A methionine on a helix near the N terminus marks the binding site on the target, a bacterial DUF1330 domain-containing protein. Leucines, alanines and prolines extend this nonpolar surface, with glutamates and arginines alongside. The binder is an 83-residue minibinder. All structures and binding effects here come from computation, not measurement.

Target sequence: MKVKNALYPEAEYLRGMMADESGRPVAMVNLLRFRKKPRFEGGEIPPECEGLSGQEVYMQLYGAPMRQIVEREGGRFLFHGEVEGLAIGTAGKLWDAVAIVQYPSAADFARIVSLPEVLEITRYRAAGLSGQLLIQTDAVVSP

Starting binder sequence: DEPYYFAVSFDGKDYIIIFDAKGKLLLLIVDGKYKPPKDVKVLSAKIERLSDDIARVKAKLRYKDGDKTVERTFDVDAKILER

Predicted complex (target, then binder):
């Protein structure tokens, strides 16, 4: 299986999420790969990012405010963990971290990630993240 | 709270485009490649509400595609996003 990490969804997939009328919650599984050093458009590091790694820029300047926005909008962070290894199977380079975020619906996911407030911090996401997979699950999970 | 407009797939290319209600470009992704709004010139933008959740967007954008600067005209129905 070939893996191609990316930063942005395919537009057709995102449009399908917007068109969802089921109202079923979705759990979005983020498989995250960070840049060692943050990379900004134009090459210049903003003062607030000096000395920070790509992961630190992502987590502190995107992840923390994004969590508050998501929770305000009805979402919930279910899980975050740093990848320590591959216990079963074979793969190329693994991801650095896993985050699982529940949204009230696919349409709500698409709406929330498109809020101007989120778009203002997107540069920190892109600066810190070398790529990801984002997996949609239709899981109502109860332990 | 300002409405957002969202247009996807058009004329054989894959676009994710967000404008605010005043026609300011907030996001442009072309075939999976991010175009920072500060590097995109909005030559024109006209947004006409058609319903509670659909608007007609007529816009002309200038942006870089590789080494070339291109101009692209959109005439699409876009979903109005709520804040």
């Amino acid at each position: 299986m070939k893996v191609k990490n990316a930063l942005y969804p395919e537009a057709e997939y995102l449009r399908g999420m917007m068109a969802d009328e089921s109202g079923r919650p979705v759990a979005m599984v983020n498989l995250l790969r960070f840049r060692k050093k943050p990379r900004f458009e134009g090459g210049e590091i903003p003062p607030e990012c000096e000395g920070l790694s790509g992961q630190e820029v992502y987590m502190q300047l995107y992840g923390a405010p994004m969590r508050q926005i998501v929770e305000r909008e009805g979402g919930r962070f279910l899980f975050h963990g740093e990848v320590e290894g591959l216990a079963i199977g074979t793969a190329g380079k693994l991801w650095d971290a896993v985050a699982i975020v529940q949204y009230p619906s696919a349409a709500d996911f698409a709406r929330i990630v498109s809020l101007p407030e989120v778009l203002e911090i997107t540069r920190y996401r892109a600066a810190g993240l070398s790529g990801q997979l984002l997996i949609q699950t239709d899981a109502v999970v109860s332990p | 709270d300002e409405p957002y407009y969202f247009a996807v797939s058009f004329d054989g290319k894959d676009y994710i485009i967000i404008f605010d209600a005043k026609g300011k470009l907030l996001l442009l992704i072309v075939d999976g490649k991010y175009k920072p709004p500060k590097d995109v010139k909005v030559l024109s933008a006209k947004i006409e509400r058609l319903s509670d959740d659909i608007a007609r967007v007529k816009a002309k954008l200038r942006y870089k595609d590789g080494d070339k600067t291109v101009e692209r005209t959109f005439d699409v129905d876009a979903k109005i996003l709520e804040r």

Each trial modifies the baseline, the best design so far. Initially, the binder's first three strands lay mostly hydrophobic side chains against target Tyr8, Ala11, Leu14, Met18, Pro116 and Leu119.

## Trial 1: positions 4, 9 and 29

If Y4I+S9R+I29F is made, the binder is predicted to bind the target worse. In the baseline, binder Tyr4 rests on target Pro116, binder Ile29 meets target Tyr8, and binder Ser9 grazes target Ala11 and Glu12. The variant cannot be placed reliably, so the harmful replacement is unidentified.

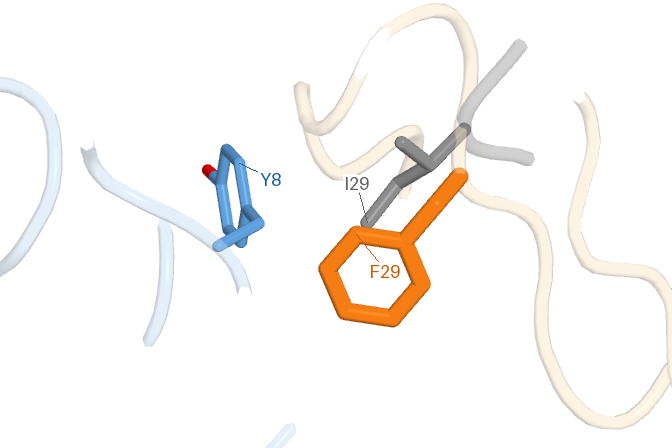
I29F beside target Tyr8, with the old side chain gray, the new one orange and the target blue. Each close-up shows one of several predicted models, with close polar atoms joined by dashes; the description keeps to bonds found in a majority of the models.

## Trial 2: positions 4, 18 and 81

In this model, Y4W+I18W+L81D appears to leave the binder worse at binding the target. Tryptophans replace the side chains facing target Pro116, Ser114 and Leu119, and a carboxylate replaces the leucine against target Met18. Crowding or a poorly solvated charge could be responsible, but the new geometry is uncertain.

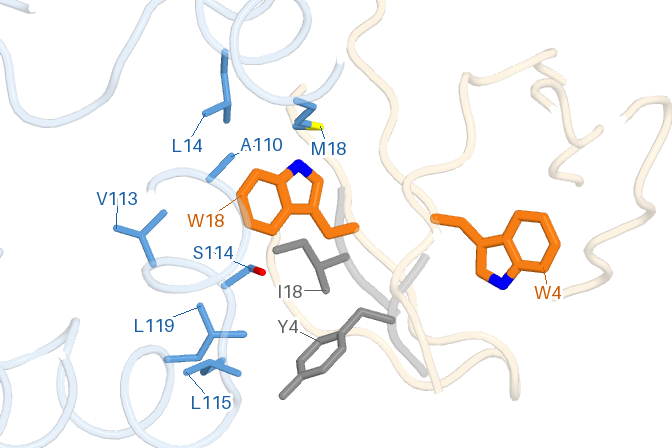
I18W and Y4W among target residues including Leu14, Met18, Ser114 and Leu119.

## Trial 3: positions 6, 9 and 14

The predicted effect of F6L+S9P+D14N on affinity is strongly beneficial, and this design becomes the baseline. Binder Asp14 sits near the like charge of target Glu10, whereas neutral Asn14 hydrogen-bonds to it and keeps the bond to the target Ala11 backbone. Binder Pro9 gains a backbone hydrogen bond to target Arg15, and binder Leu6 keeps target Met18 but gives up target Leu14.

Elsewhere, binder Tyr4 gains a hydrogen bond to the target Arg111 backbone, binder Val8 reaches target Met18 as binder Lys79 leaves it, and binder Asp39 no longer lies near target Glu41. Relief of repulsion plausibly contributes, although no replacement can be credited alone.

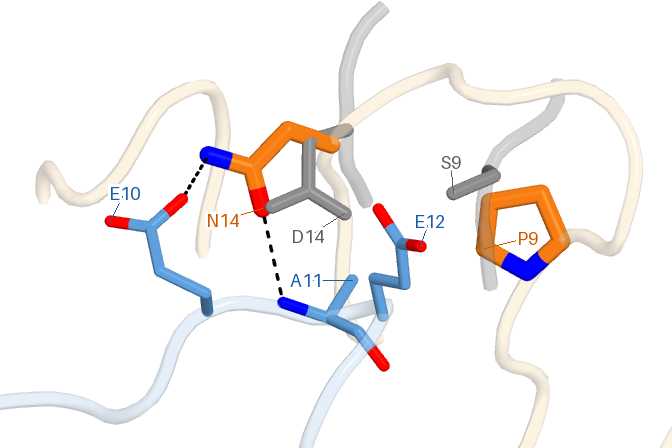
D14N and S9P with target Glu10, Ala11 and Glu12.

## Trial 4: positions 3, 14 and 16

With P3K+N14D+I16L, computed binding comes out far weaker than for the baseline. Binder Pro3 has no steady contact, while binder Ile16 fits against target Ala11 and Leu14. No dependable complex emerges; altered branching at binder position 16 or the return of an acid near target Glu10 may matter.

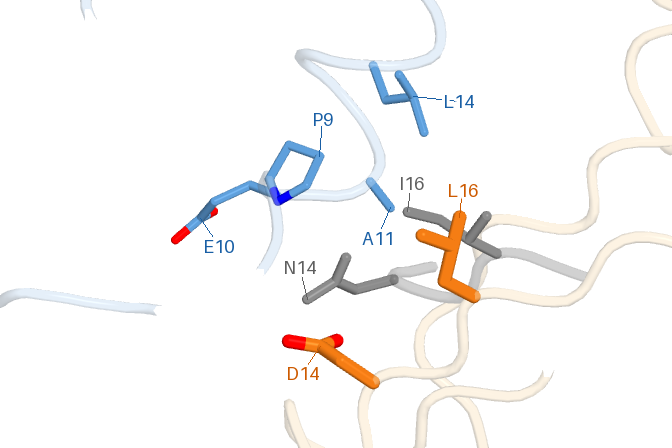
I16L and N14D with target Pro9, Glu10, Ala11 and Leu14.

## Trial 5: position 14

If N14L is made, the binder is expected to bind far worse. Its placement becomes uncertain, and a leucine side chain cannot hydrogen-bond to target Glu10 or the Ala11 backbone. This single replacement suggests that the polar contacts of binder Asn14 help anchor the loop.

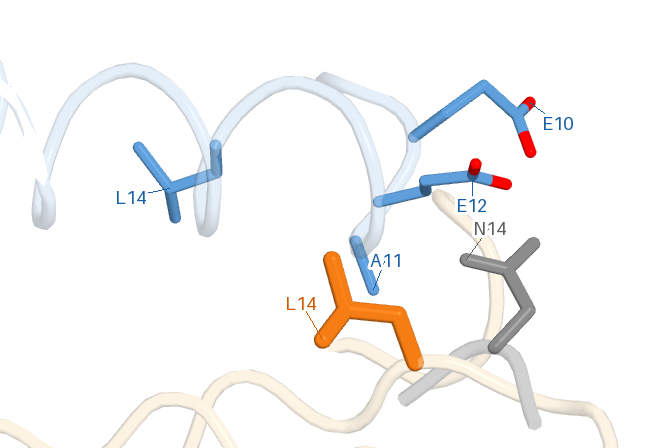
N14L overlaid on the baseline pose, with target Glu10, Ala11, Glu12 and Leu14.

## Trial 6: positions 18, 32 and 82

In this model, I18M+G32E+E82Q appears to leave the binder much worse at binding. Binder Ile18 lies against target Ser114 and Leu119, while binder Gly32 and Glu82 only brush the target. A longer, flexible methionine may fit poorly, or the loop may need its glycine; the unresolved complex cannot distinguish these possibilities.

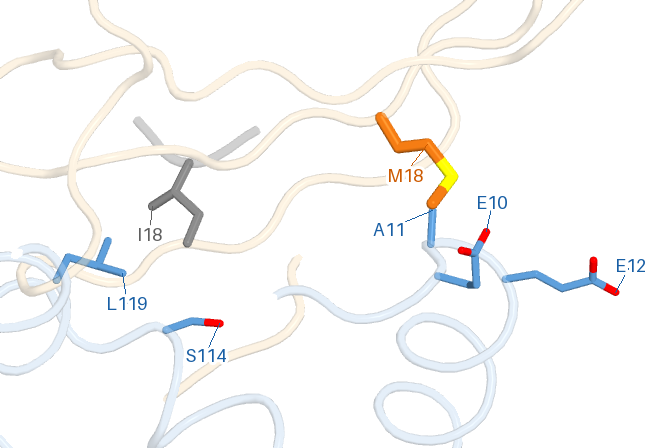
I18M overlaid on the baseline pose, with target residues including Ser114 and Leu119.

## Trial 7: positions 14, 15 and 83

The predicted effect of N14R+Y15R+R83K on affinity is strongly detrimental. Long cations replace the hydrogen-bonding binder Asn14 and its neighbor Tyr15, which scarcely reaches target Ala11, and lysine replaces the arginine against target Pro116. Loss of the amide is a likely contributor, though the variant has no reliable orientation.

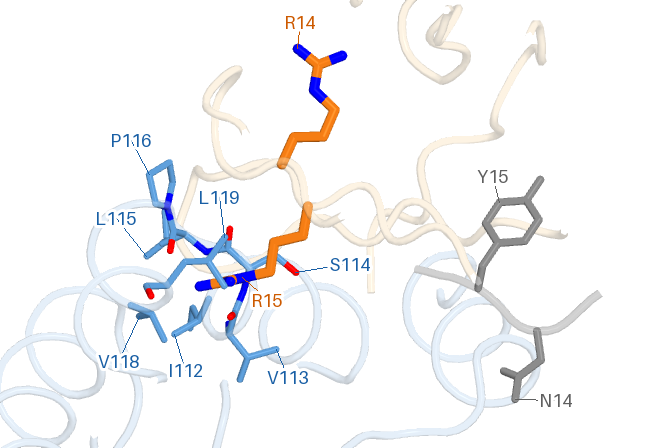
N14R and Y15R overlaid on the baseline pose, with target residues including Ser114, Leu115, Pro116 and Leu119.

## Trial 8: positions 8, 10 and 16

With V8I+F10L+I16Y, modelled binding comes out far weaker than for the baseline. The three original side chains together cover target Ala11, Leu14, Arg15 and Met18. Enlarging two strand residues may hold the sheet off this helix, but the new contacts cannot be established.

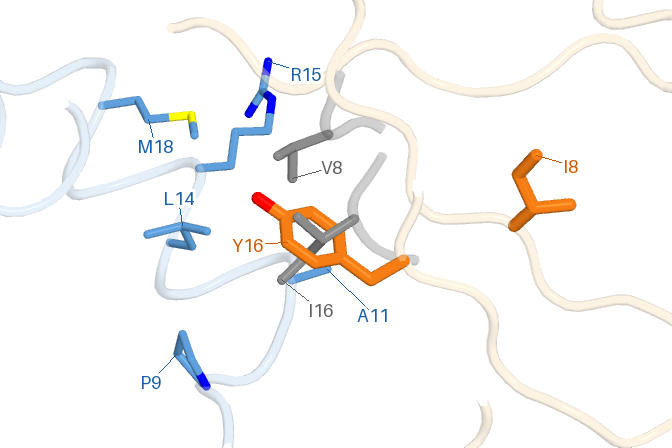
I16Y and V8I with target Pro9, Ala11, Leu14, Arg15 and Met18.

## Trial 9: positions 14, 29 and 83

If N14R+I29L+R83E is made, the binder is predicted to bind far worse. Binder Asn14 is lost again, and the side chains touching target Tyr8 and Pro116 also change. No convincing complex forms, suggesting that a charge opposite to target Glu10 is not enough in this combination.

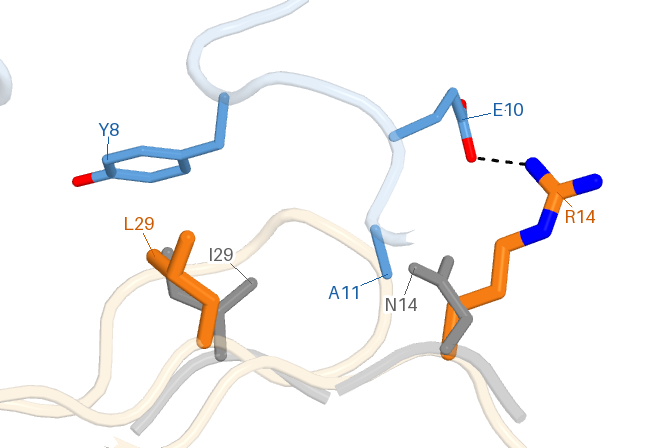
N14R and I29L with target Tyr8, Glu10 and Ala11.

## Trial 10: position 83

In this model, R83M appears to leave the binder no better or worse at binding. Methionine keeps the contact with target Pro116 and adds target Leu115. Extra packing at a chain end, which is often mobile, may be worth little, and the baseline keeps Arg83.

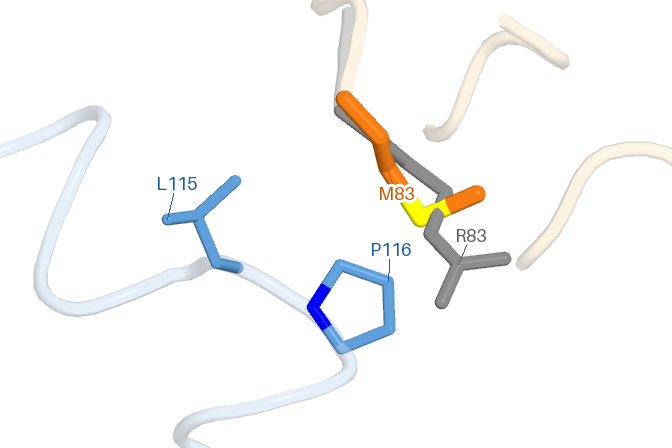
R83M with target Leu115 and Pro116.

## Trial 11: position 18

The computed effect of I18Y on affinity is strongly detrimental. The space that binder Ile18 occupies beside target Ser114 and Leu119 probably cannot accommodate an aromatic ring, and the variant finds no well-defined position.

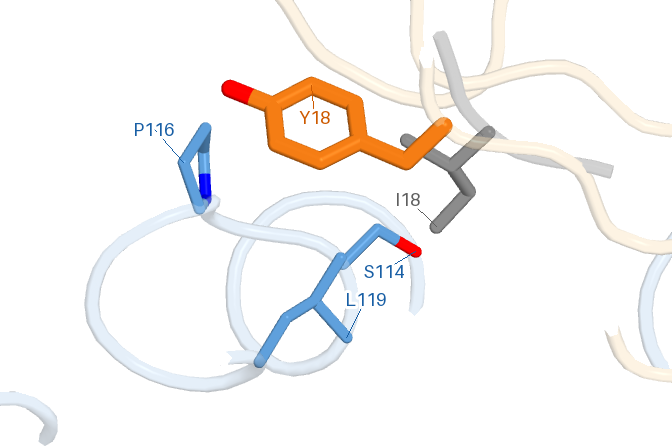
I18Y overlaid on the baseline pose, with target Ser114, Pro116 and Leu119.

## Trial 12: positions 6, 9 and 10

With L6A+P9S+F10L, predicted binding comes out far weaker than for the baseline. Binder Ala6 still touches target Met18, but binder Ser9 loses the backbone hydrogen bond to target Arg15, and binder residue 10 shifts from that arginine to target Glu12. Binder Leu81 also leaves target Arg111. A looser loop with less hold on the helix is one plausible explanation.

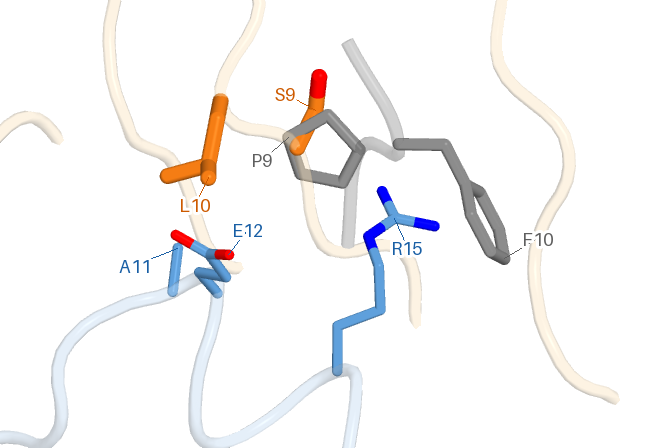
P9S and F10L with target Ala11, Glu12 and Arg15.

## Trial 13: position 18

If I18D is made, the binder is expected to bind far worse. The complex is poorly defined, but a carboxylate would be costly to bury against target Leu119, where isoleucine makes a nonpolar contact. Together with I18Y, this suggests that both size and polarity matter here.

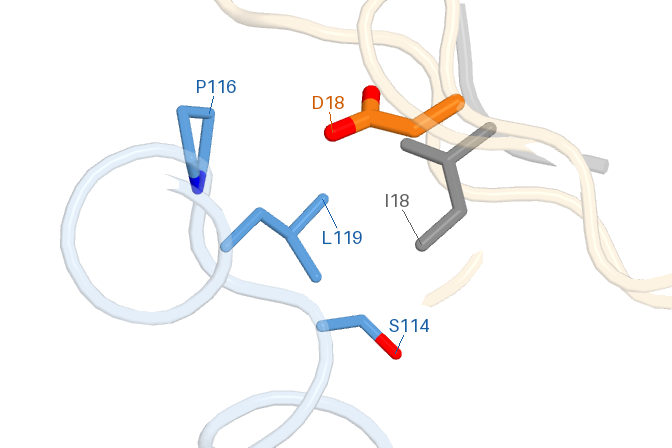
I18D overlaid on the baseline pose, with target Ser114, Pro116 and Leu119.

## Trial 14: positions 4, 29 and 82

In this model, Y4H+I29F+E82Y appears to leave the binder much worse at binding. Binder Tyr4 hydrogen-bonds to the target Arg111 backbone and lies across target Ser114, Leu115 and Pro116, a span histidine may not match. Rings also replace the side chains near target Tyr8 and Leu115, and with no trustworthy structure the cause stays open.

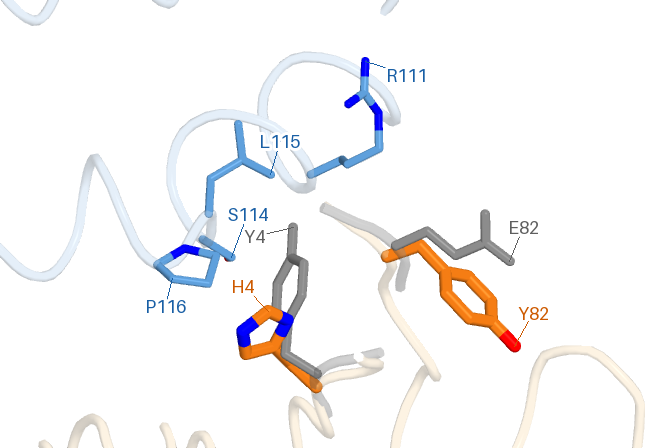
Y4H and E82Y with target Arg111, Ser114, Leu115 and Pro116.

## Trial 15: positions 9, 10 and 14

The predicted effect of P9S+F10L+N14D on affinity is strongly detrimental. In the baseline, this binder loop holds target Glu10, Ala11 and Arg15. Its new contacts are uncertain, but greater flexibility and renewed charge repulsion could both weaken that hold.

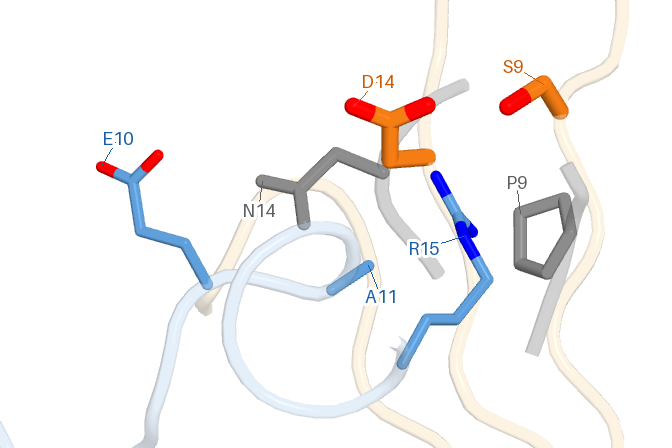
N14D and P9S with target Glu10, Ala11 and Arg15.

## Trial 16: position 10

With F10K, computed binding comes out stronger than for the baseline, and the replacement is carried forward. Lysine lies against target Arg15 as phenylalanine does, so the contacts do not explain the gain. Its hydrocarbon stem may preserve the packing while its charged tip reaches water.

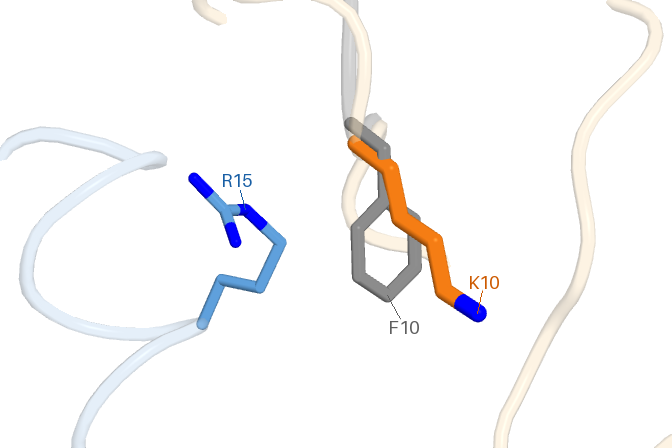
F10K with target Arg15.

## Trial 17: positions 16, 26 and 39

If I16S+L26E+D39F is made, the binder is predicted to bind far worse. Polar groups replace binder Ile16, against target Ala11 and Leu14, and binder Leu26, against target Pro116 and Leu119; binder Asp39 has no steady partner. Stripping two hydrophobic patches probably explains why the variant cannot be placed reliably.

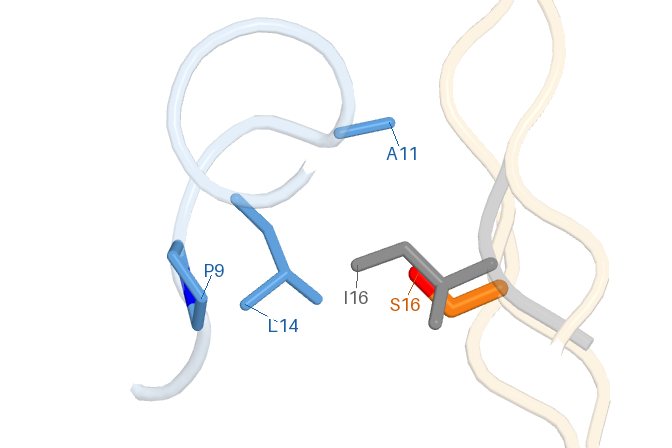
I16S with target Pro9, Ala11 and Leu14.

## Trial 18: positions 18, 54 and 77

In this model, I18V+I54K+D77E appears to leave the binder better at binding, and all three replacements enter the baseline. Binder Val18 keeps target Leu119 but releases target Ser114, which binder Leu6 now reaches; binder Leu26 loses target Leu119. Binder positions 54 and 77 make no steady target contact before or after. The smaller valine may let the sheet settle differently, but its contribution is not isolated.

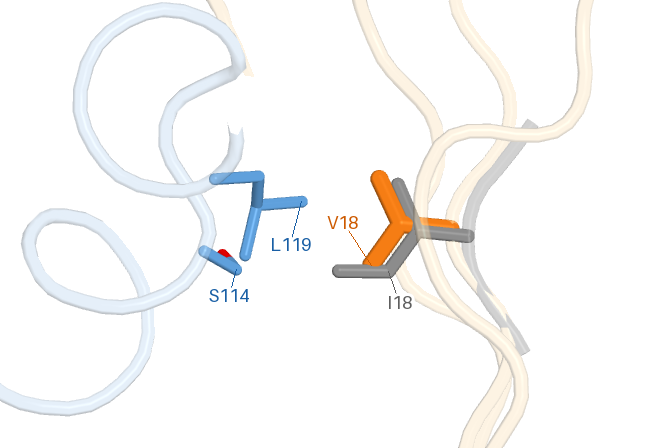
I18V with target Ser114 and Leu119.

## Trial 19: positions 10, 29 and 32

With K10Y+I29V+G32M, modelled binding comes out far weaker than for the baseline. A ring returns beside target Arg15, binder Ile29 is shortened where it meets target Tyr8, and binder Gly32, which grazes that tyrosine, acquires a side chain. The resulting arrangement is too uncertain to show which matters.

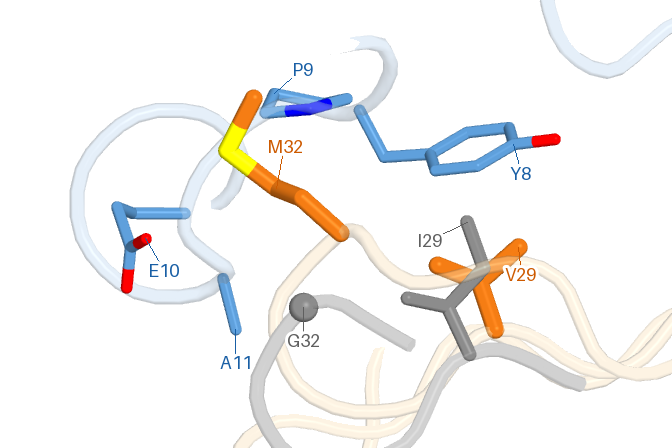
G32M and I29V overlaid on the baseline pose, with target Tyr8, Pro9, Glu10 and Ala11.

## The resulting design

The best design is that of trial 18, which carries F6L+S9P+F10K+D14N+I18V+I54K+D77E. It is predicted to bind far better than the starting binder, with a confidently modelled interface.

Final binder sequence: DEPYYLAVPKDGKNYIIVFDAKGKLLLLIVDGKYKPPKDVKVLSAKIERLSDDKARVKAKLRYKDGDKTVERTFDVEAKILER

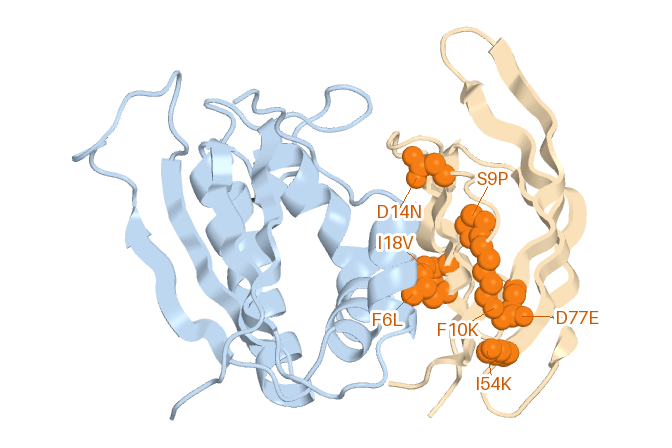
The final complex, with the target pale blue, the binder pale orange and side chains that differ from the start as orange spheres.

The predictions favor a sheet of modestly sized aliphatic side chains: binder Leu6, Val8 and Ile16 over target Ala11, Leu14 and Met18, and binder Val18, Leu26 and Leu27 over target Pro116 and Leu119. Binder Ile29 and Tyr34 meet target Tyr8, while binder Tyr4 combines ring packing with a hydrogen bond to the target Arg111 backbone. In the binder's loop, they favor neutral Asn14 to bond with target Glu10 and Ala11, and Pro9 and Lys10 beside target Arg15.

Single replacements argue most clearly against leucine at binder position 14 and tyrosine or aspartate at binder position 18. Combined replacements suggest, less directly, avoiding either charge at binder position 14, the loss of binder Tyr4 or Pro9, and large rings or polar groups in place of the sheet's aliphatic contacts.